# Mutating a nanobody against an N-acetyltransferase domain

The nanobody covers a mixed surface on an N-acetyltransferase domain-containing protein from Eubacteriales: a strand near the N-terminus, the helix after it, and a turn between neighboring strands. All structures and outcomes here are computed, and none has been measured.

Target: MSPLRFFTAEDPDMVWVRAIRRQVFVQDLGVPEQQEFDAADLPGADTVYALLAAEGCPLGTGRLQGAAENYKIGRIAFLPAARGQGSGRRLVTALVRRAAEQGAHRVPVDARLEAVGFYEKLGFVPCGQPFVQRGMRHLPMELTGAALRRLLGENDHDEEEK

Starting nanobody: QVQLQESGGGLVQAGGSLRLSCAASEHNFSRYIMGWFRQAPGKEREFVAAIASKGNLTYYADSVKGRFTISRDNAKRTQYLQMSSLKPEDTAVYYCAARDFRSYSYYSEPYYYWGQGTQVTVSS

Modelled complex:
Amino acid sequence: MSPLRFFTAEDPDMVWVRAIRRQVFVQDLGVPEQQEFDAADLPGADTVYALLAAEGCPLGTGRLQGAAENYKIGRIAFLPAARGQGSGRRLVTALVRRAAEQGAHRVPVDARLEAVGFYEKLGFVPCGQPFVQRGMRHLPMELTGAALRRLLGENDHDEEEK
Amino acid sequence: QVQLQESGGGLVQAGGSLRLSCAASEHNFSRYIMGWFRQAPGKEREFVAAIASKGNLTYYADSVKGRFTISRDNAKRTQYLQMSSLKPEDTAVYYCAARDFRSYSYYSEPYYYWGQGTQVTVSS
């Protein structure tokens, strides 16, 4: 089982968050390095990071920006070894749960166009016009209402035909 | 508890090379993230490099990137730091460190096991 750990920018495990994002976004997708890391990654920001790792092998990461019910998921990145294991659903669900525990009723994400289908399967819906960020096309999406409650309820084995 | 023992430190001229080794007592070495930290006189201990348990991912402090290479041999329960193009500013006690990810909690702090250190001195 691959543990998930939450922490802030001061945590020593930030080295693995940076390593995964550099590999996936900077090296594999060609994002300029100065555009990948931003003000939300500075110490003192209201950003919480999730790291998925198993047996000392970092696999994936994501971040949750915000405070006071204004939470946003971003920077979801997985190394190839994590593909096809349900890691994306698990990580995003954990970030959504973290936001809800802090009072969020709405969880937005700026989804890369290639990932829109993944977020739709989790119940996210488009909530704005497409735009370009870090040289990649994005669609604003959000999870709210019954879809949010459904996603969080499924993890308690309360899944029924709906 | 893992016990860690560094070796390979010494005196070297600027521009030279050294290879540090760190041997571990723990039979489960292959599950640990390994790293190197250093502490120069009058300074705080600082991160140098880290390597994931499978060796598939490494990370370096900006001050050493391109000059230092971290590696590991899980069969020998040993990690290495190959240091090249050494500068007087690299003079420090170098510490081997190990971390186990299996003990996650939302509020847990990272826990490192530390070696006793090995001195590296770079003369001009």
């Amino acid at each position: 089982m691959s543990p998930l750990r939450f922490f802030t920018a001061e945590d020593p495990d930030m080295v693995w968050v940076r390593a995964i994002r550099r590999q996936v976004f900077v090296q594999d997708l060609g994002v300029p390095e100065q555009q990948e890391f931003d003000a939300a990654d500075l110490p003192g920001a209201d950003t919480v990071y999730a790291l998925l790792a198993a047996e000392g092998c970092p696999l994936g990461t994501g971040r949750l920006q915000g405070a006071a019910e204004n939470y946003k998921i971003g920077r979801i990145a997985f190394l190839p070894a994590a593909r096809g294991q349900g890691s994306g659903r698990r990580l995003v669900t954990a970030l959504v749960r973290r936001a809800a525990e802090q009072g969020a009723h709405r969880v937005p994400v700026d989804a890369r166009l290639e990932a829109v289908g993944f977020y739709e399967k989790l119940g996210f819906v488009p909530c704005g016009q497409p735009f370009v960020q870090r040289g990649m096309r994005h669609l604003p999406m959000e999870l709210t209402g019954a879809a949010l409650r459904r996603l969080l309820g499924e993890n308690d084995h309360d899944e029924e035909e709906k | 508890q893992v016990q860690l023992q560094e070796s390979g430190g010494g005196l070297v001229q600027a521009g030279g090379s050294l290879r540090l080794s760190c041997a571990a007592s723990e039979h489960n070495f292959s599950r640990y993230i390994m790293g190197w930290f250093r502490q120069a006189p009058g300074k705080e201990r600082e991160f140098v490099a880290a390597i994931a348990s499978k060796g598939n991912l490494t990370y370096y402090a900006d001050s050493v990137k391109g000059r230092f290479t971290i590696s590991r041999d899980n069969a020998k329960r040993t990690q290495y730091l190959q240091m090249s193009s050494l500068k007087p500013e690299d003079t420090a006690v170098y510490y081997c460190a190990a971390r186990d990810f299996r003990s996650y909690s939302y509020y847990s702090e990272p826990y490192y096991y530390w070696g006793q250190g090995t001195q590296v001195t770079v003369s001009s």

Numbering is sequential along each chain rather than by an antibody scheme. Mutations are always in the binder, and each mutant is built on, and compared with, the best design so far.

## Tyr104→Leu

Tyr104 in CDR3 lies against the target's Pro3, Leu4 and Arg5. What happens when leucine replaces the ring?

Predicted affinity is about the same, and tyrosine stays. Leu104 touches only Arg5, which the binder's Pro110 no longer reaches, so these contacts seem to matter little in this design.

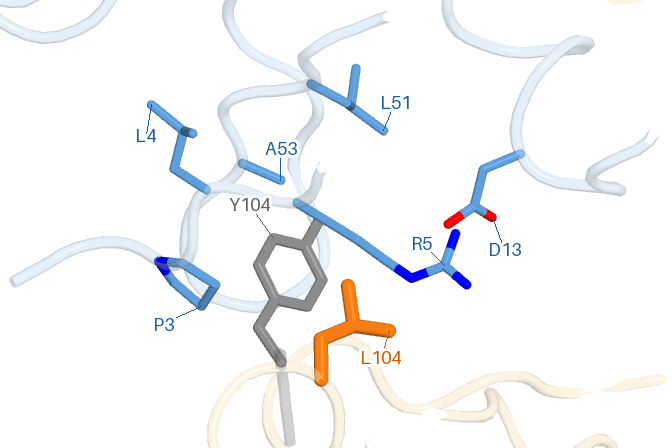
Tyr104→Leu near the target's Pro3, Leu4 and Arg5, with the old side chain gray, the new one orange and target residues blue. Throughout, dashed lines are the polar contacts of just the one model drawn; the description keeps to bonds found in a majority of the models.

## Ser53→Pro

Ser53 in CDR2 hydrogen-bonds to the backbone of the target's turn at Glu55 and Gly56. How does proline fare there?

It is predicted to destabilize the complex and is dropped. No reliable binding arrangement emerges, perhaps because proline, lacking both a hydroxyl and a backbone NH, gives up serine's bonds with nothing here to compensate.

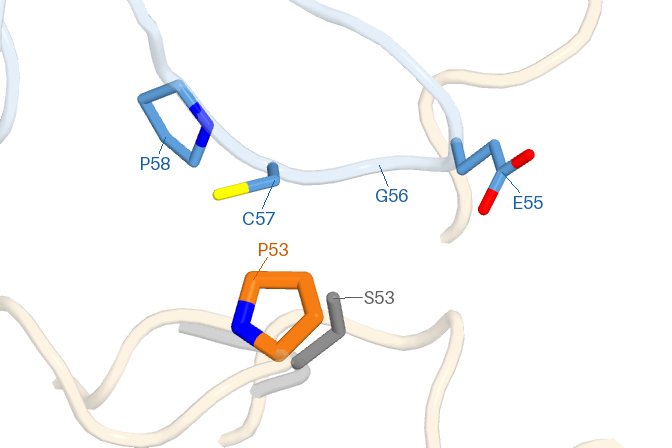
Ser53→Pro beside the target's Glu55 and Gly56.

## Tyr59→Ser

Tyr59 in CDR2 rests on the target's helix at Val15, Arg18, Ala19 and Arg22. What does a much smaller residue do?

The change is computed to be roughly neutral and is not kept. Ser59 still touches Val15 and hydrogen-bonds to its backbone, which may offset the lost packing.

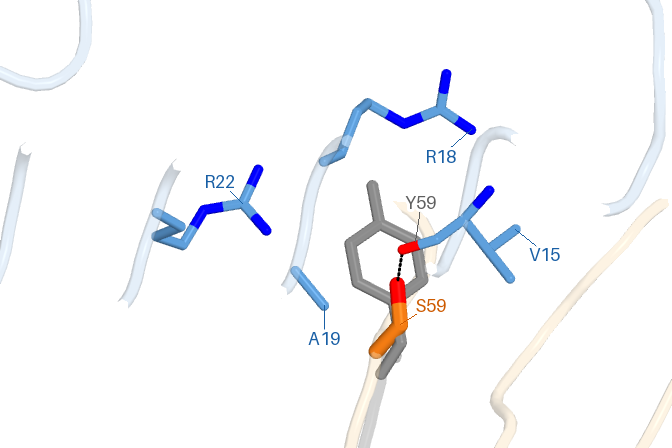
Tyr59→Ser by the target's Val15, Arg18, Ala19 and Arg22.

## Ser53→Pro and Leu57→Tyr

Ser53 bonds to the target's turn, while Leu57, also in CDR2, contacts the target's Trp16, Ala19 and Pro58. What if proline and tyrosine arrive together?

This mutant is predicted to bind far more tightly and becomes the best design so far. The binder shifts: Pro53 sits against the target's Gly56, and Tyr57 reaches its Cys57, Leu59, Leu79 and Ala81, hydrogen-bonding to the Ala81 backbone. That new foothold plausibly explains why proline is now tolerated, though Tyr57 is never tested without it.

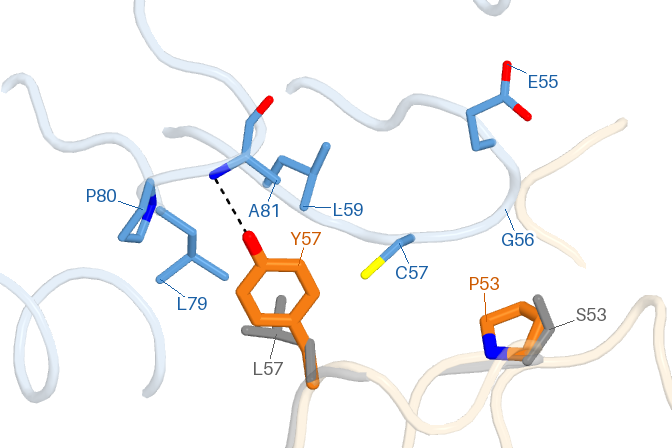
Ser53→Pro and Leu57→Tyr near the target's Gly56, Cys57, Leu59, Leu79 and Ala81, with the old binder laid onto the new pose.

## Ser105→Gln and Ser108→Asp

In CDR3, Ser105 has no consistent target contact, and Ser108 only grazes the target's Arg5. What do glutamine and aspartate bring?

Affinity is expected to stay about level, so both serines remain. Gln105 finds no steady partner, and Asp108 merely brushes Arg5, forming no salt bridge despite the opposite charges.

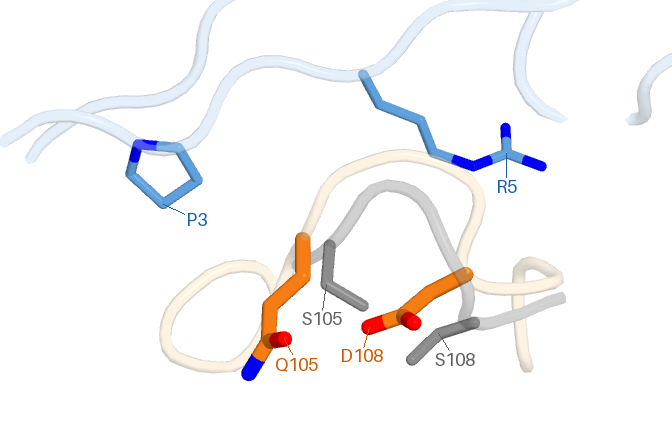
Ser105→Gln and Ser108→Asp near the target's Pro3 and Arg5.

## Tyr57→Phe and Tyr112→Trp

Tyr57 occupies the target's patch around Leu79 and Ala81, while Tyr112 in CDR3 hydrogen-bonds to the target's Pro12 backbone, Asp13 and Trp16. Can other aromatics stand in?

The pair is computed to be strongly unfavorable and is discarded. Phe57 retains only Leu79, and Trp112 only packing with Trp16. Both positions lose their hydroxyl and their hydrogen bonds, a likely cost that this mutant cannot divide between them.

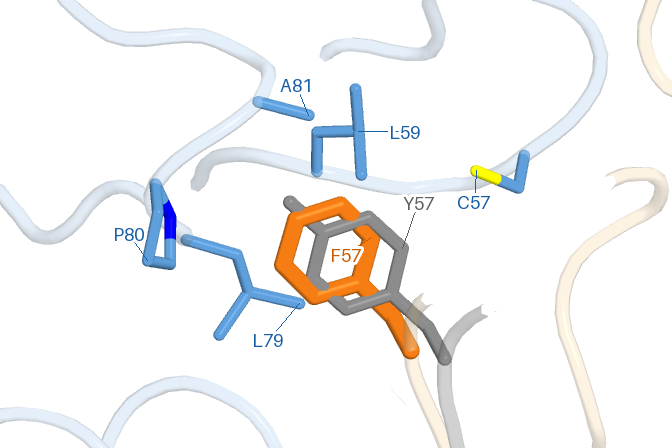
Tyr57→Phe near the target's Cys57, Leu59, Leu79 and Ala81.

## Phe101→Leu

Phe101 in CDR3 nestles among the target's Trp16, Leu51, Ala53, Gly56 and Pro58. How does a smaller hydrophobic side chain compare?

Leucine is expected to reduce affinity sharply, so phenylalanine stays. Leu101 reaches only Gly56 and Pro58, and in this setting nothing appears to make up for the lost packing.

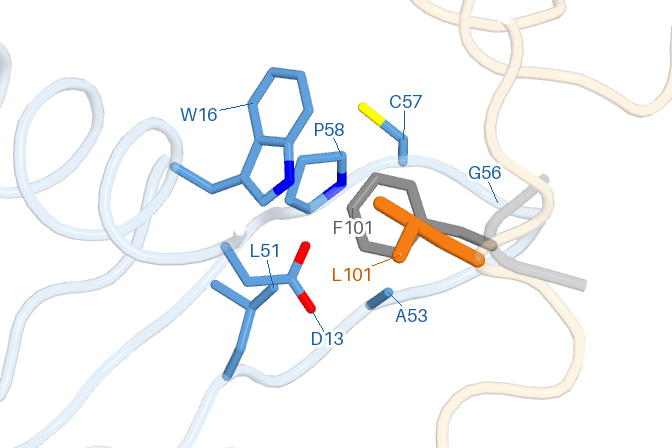
Phe101→Leu among the target's Trp16, Leu51, Ala53, Gly56 and Pro58.

## Tyr104→Leu with Pro53 and Tyr57

In the shifted binder, Tyr104 touches the target's Pro3 and Arg5. What does leucine do now?

It is predicted to stabilize the complex and is carried forward. Leu104 keeps the same partners, while the binder's Tyr106 gains packing with the target's Leu4 and a backbone-to-backbone hydrogen bond with its Phe6. Leucine may let CDR3 settle along the target's strand, a benefit it does not show in the starting pose.

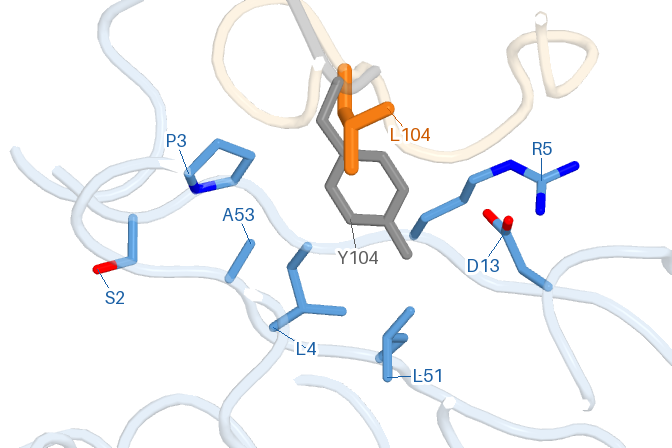
Tyr104→Leu beside the target's Pro3, Leu4 and Arg5.

## Arg102→Lys and Ser108→Thr

In CDR3, Arg102 touches the target's Gly56, and Ser108 now makes a backbone hydrogen bond to the target's Arg5. Are close chemical relatives interchangeable with them?

The mutant is predicted to bind more weakly and is set aside. Lys102 still meets Gly56, but Thr108 loses steady contact, and the binder's Tyr106 loses its backbone bond to the target's Phe6. Branched threonine may disturb the loop, although lysine could also contribute.

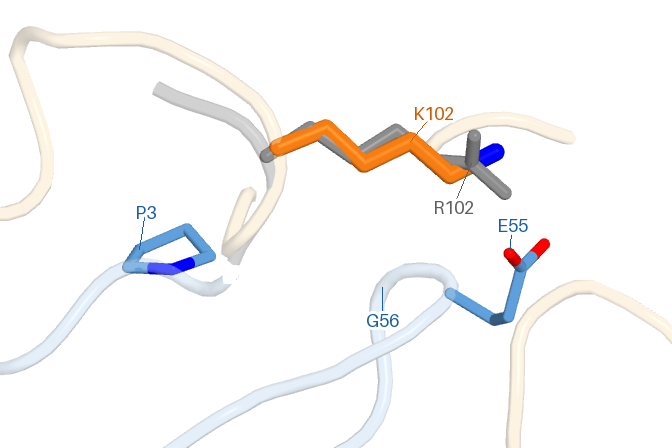
Arg102→Lys near the target's Glu55 and Gly56.

## Phe101→Leu with Leu104

Phe101 still contacts the target's Trp16, Leu51, Ala53, Gly56 and Pro58. How does leucine fare with Leu104 in place?

This time it is expected to enhance affinity, and it joins the best design so far. Leu101 again touches only Gly56 and Pro58, so its own contacts do not explain the reversal. However, the binder's Arg102 and Tyr112 regain hydrogen bonds to the target's backbone at Glu55 and Pro12, respectively, which lapsed when Leu104 arrived. The leucines may fit the loop best as a pair.

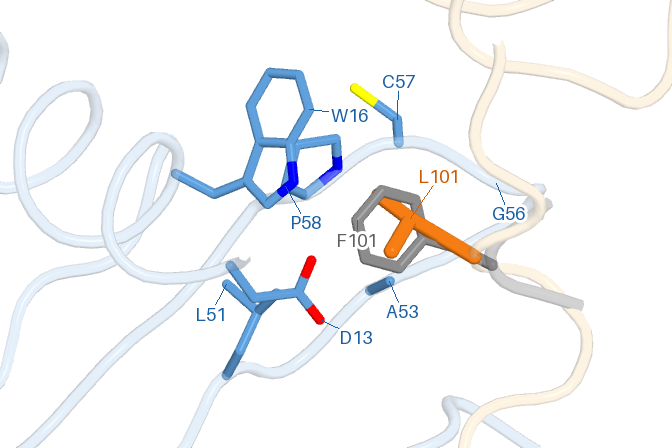
Phe101→Leu near the target's Trp16, Leu51, Gly56 and Pro58.

## Leu104→Ser

Leu104 now lies along the target's Pro3, Leu4 and Arg5. What follows from making it small and polar?

Serine is predicted to destabilize the complex greatly, and leucine is retained. Ser104 hardly reaches Pro3, and the binder's Tyr106 and Ser108 lose their backbone bonds to the target's strand. Some hydrophobic bulk here probably supports the neighboring stretch of CDR3.

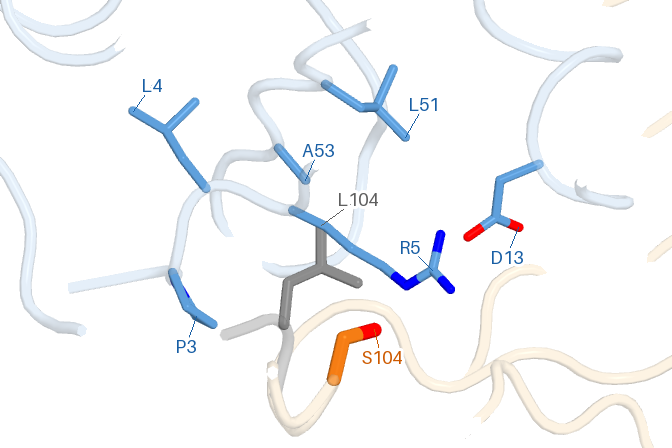
Leu104→Ser by the target's Pro3, Leu4 and Arg5.

## Lys54→Leu and Tyr112→Arg

Lys54 in CDR2 forms a salt bridge with the target's Glu55, and Tyr112 bonds to the target's Pro12, Asp13 and Trp16. What if one position loses a positive charge and the other gains one?

The combination is computed to be highly unfavorable and is not adopted. The modelled complex has no dependable arrangement. Leucine cannot form the salt bridge, and flexible arginine may replace tyrosine's ring poorly, but their effects cannot be separated.

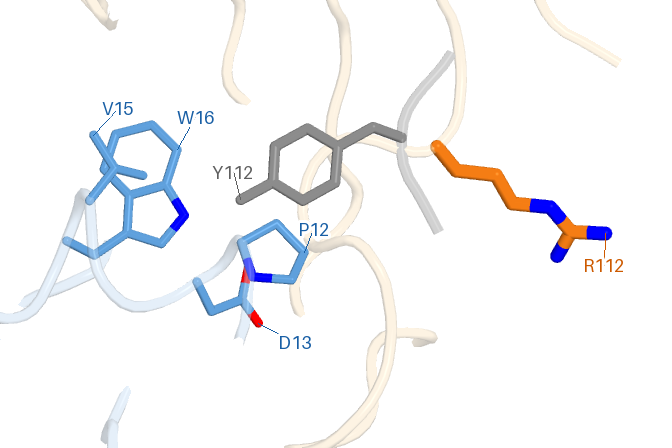
Tyr112→Arg near the target's Pro12, Asp13 and Trp16, with the mutant laid onto the earlier design's pose.

## Ser108→Gly

Ser108 engages the target's Arg5 through a backbone hydrogen bond. Does its side chain matter?

With glycine the nanobody is predicted to bind much more weakly, so serine stays. Gly108 has no lasting contact, and the binder's Tyr106 loses its backbone bonds to the target's Leu4 and Phe6. Glycine's flexibility may loosen this stretch. Aspartate's earlier tolerance came before this pairing had formed.

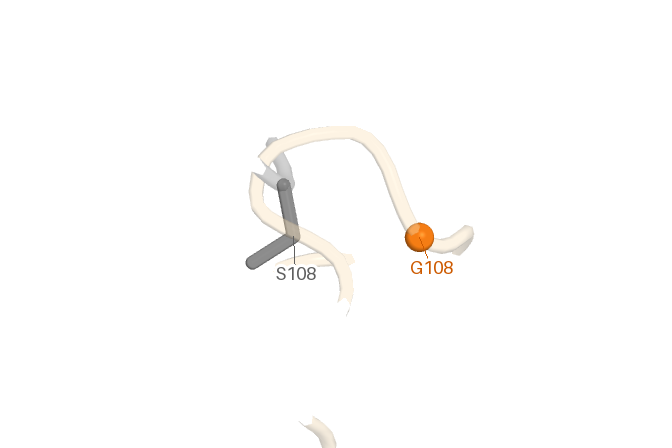
Ser108→Gly, with the old binder laid onto the new pose and no target residue close enough to draw.

## Leu101→Ile

Leu101 sits against the target's Gly56 and Pro58. What changes with its isomer?

A large reduction in affinity is expected, and leucine is kept. Ile101 touches only Gly56, the binder's Arg102 loses the target's Glu55, and Tyr106 loses its backbone bond to the target's Leu4. Branching next to the backbone may distort the loop.

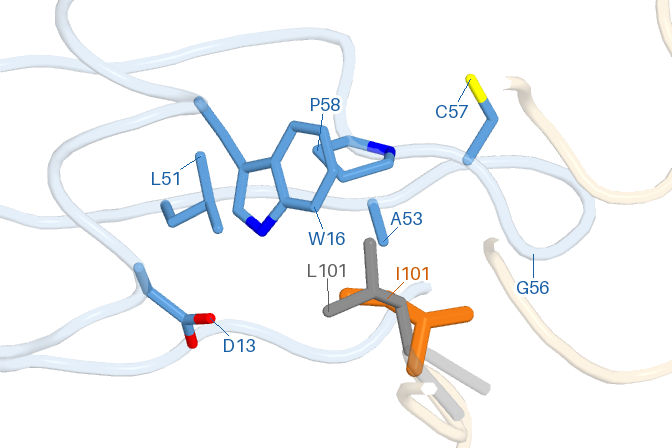
Leu101→Ile near the target's Gly56 and Pro58.

## Tyr112→Trp

Tyr112 rests on the target's Pro12 and hydrogen-bonds to that residue's backbone, Asp13 and Trp16. What does tryptophan do on its own?

It is predicted to destabilize the complex severely and is rejected. Trp112 contacts Pro12 and Trp16 without hydrogen bonds, and the binder's Tyr106 loses its backbone pairing. Tyrosine's hydroxyl and size probably both matter. This mutation might therefore account for the earlier result with Phe57, leaving phenylalanine's own effect uncertain.

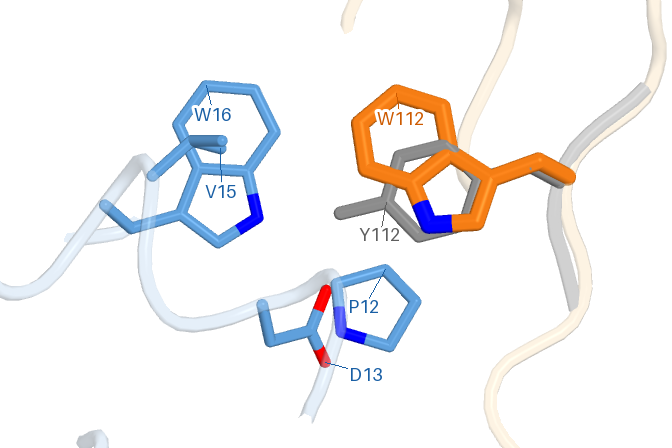
Tyr112→Trp by the target's Pro12, Asp13 and Trp16.

## Tyr57→Leu and Tyr106→Glu

Tyr57 contacts the target's Cys57, Leu59, Leu79 and Ala81, while Tyr106 pairs with and lies against the target's Leu4 and Phe6. What happens when both rings go?

The mutant is computed to be unfavorable, and both tyrosines stay. The binder shifts, placing Leu57 against the target's Trp16, Ala19 and Gln23, while Glu106 keeps only packing with Phe6. Losing either foothold could be responsible.

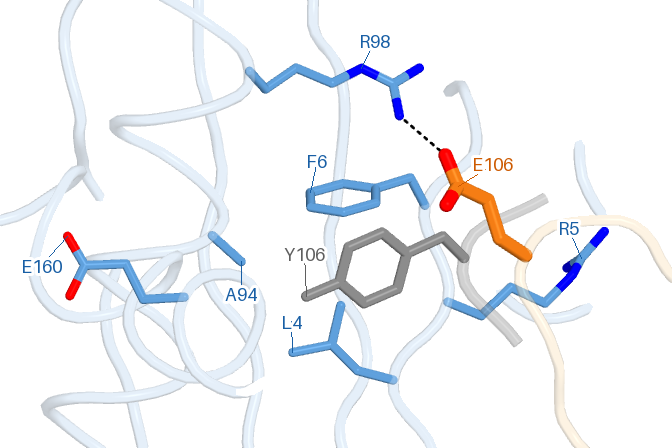
Tyr106→Glu near the target's Leu4, Phe6 and Arg98.

## The resulting design

The best design overall carries Ser53→Pro, Leu57→Tyr, Phe101→Leu and Tyr104→Leu. It is predicted to bind far more tightly than the starting nanobody, with a confidently modelled interface.

Final nanobody: QVQLQESGGGLVQAGGSLRLSCAASEHNFSRYIMGWFRQAPGKEREFVAAIAPKGNYTYYADSVKGRFTISRDNAKRTQYLQMSSLKPEDTAVYYCAARDLRSLSYYSEPYYYWGQGTQVTVSS

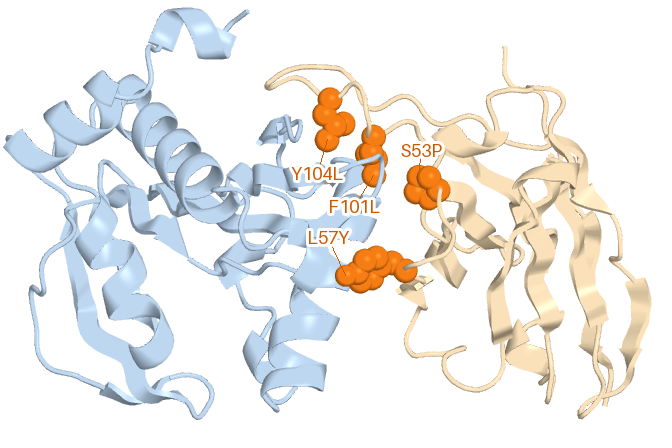
The final complex, with the target pale blue, the binder pale orange and side chains that differ from the start as orange spheres.

## What this target wants from a binder

In CDR2, the predictions favor Pro53 together with Tyr57, whose ring meets the target's Leu59 and Leu79 in a position that allows a hydrogen bond to the Ala81 backbone. In CDR3, they favor Tyr112 as a hydrogen-bonding aromatic facing the target's Pro12, Asp13 and Trp16, and backbone bonds from Tyr106 and Ser108 to the target's Leu4–Phe6 strand. Leucines at binder positions 101 and 104 appear to support that arrangement.

The binder's Lys54, Asp62 and Arg99 form modelled salt bridges with the target's Glu55, Arg22 and Asp13, respectively, though none is tested alone.

The predictions argue against isoleucine at binder position 101, serine at 104, glycine at 108 and tryptophan at 112. They also warn against moving mutations between designs unchecked: Pro53 is disfavored without Tyr57, and Leu101 without Leu104.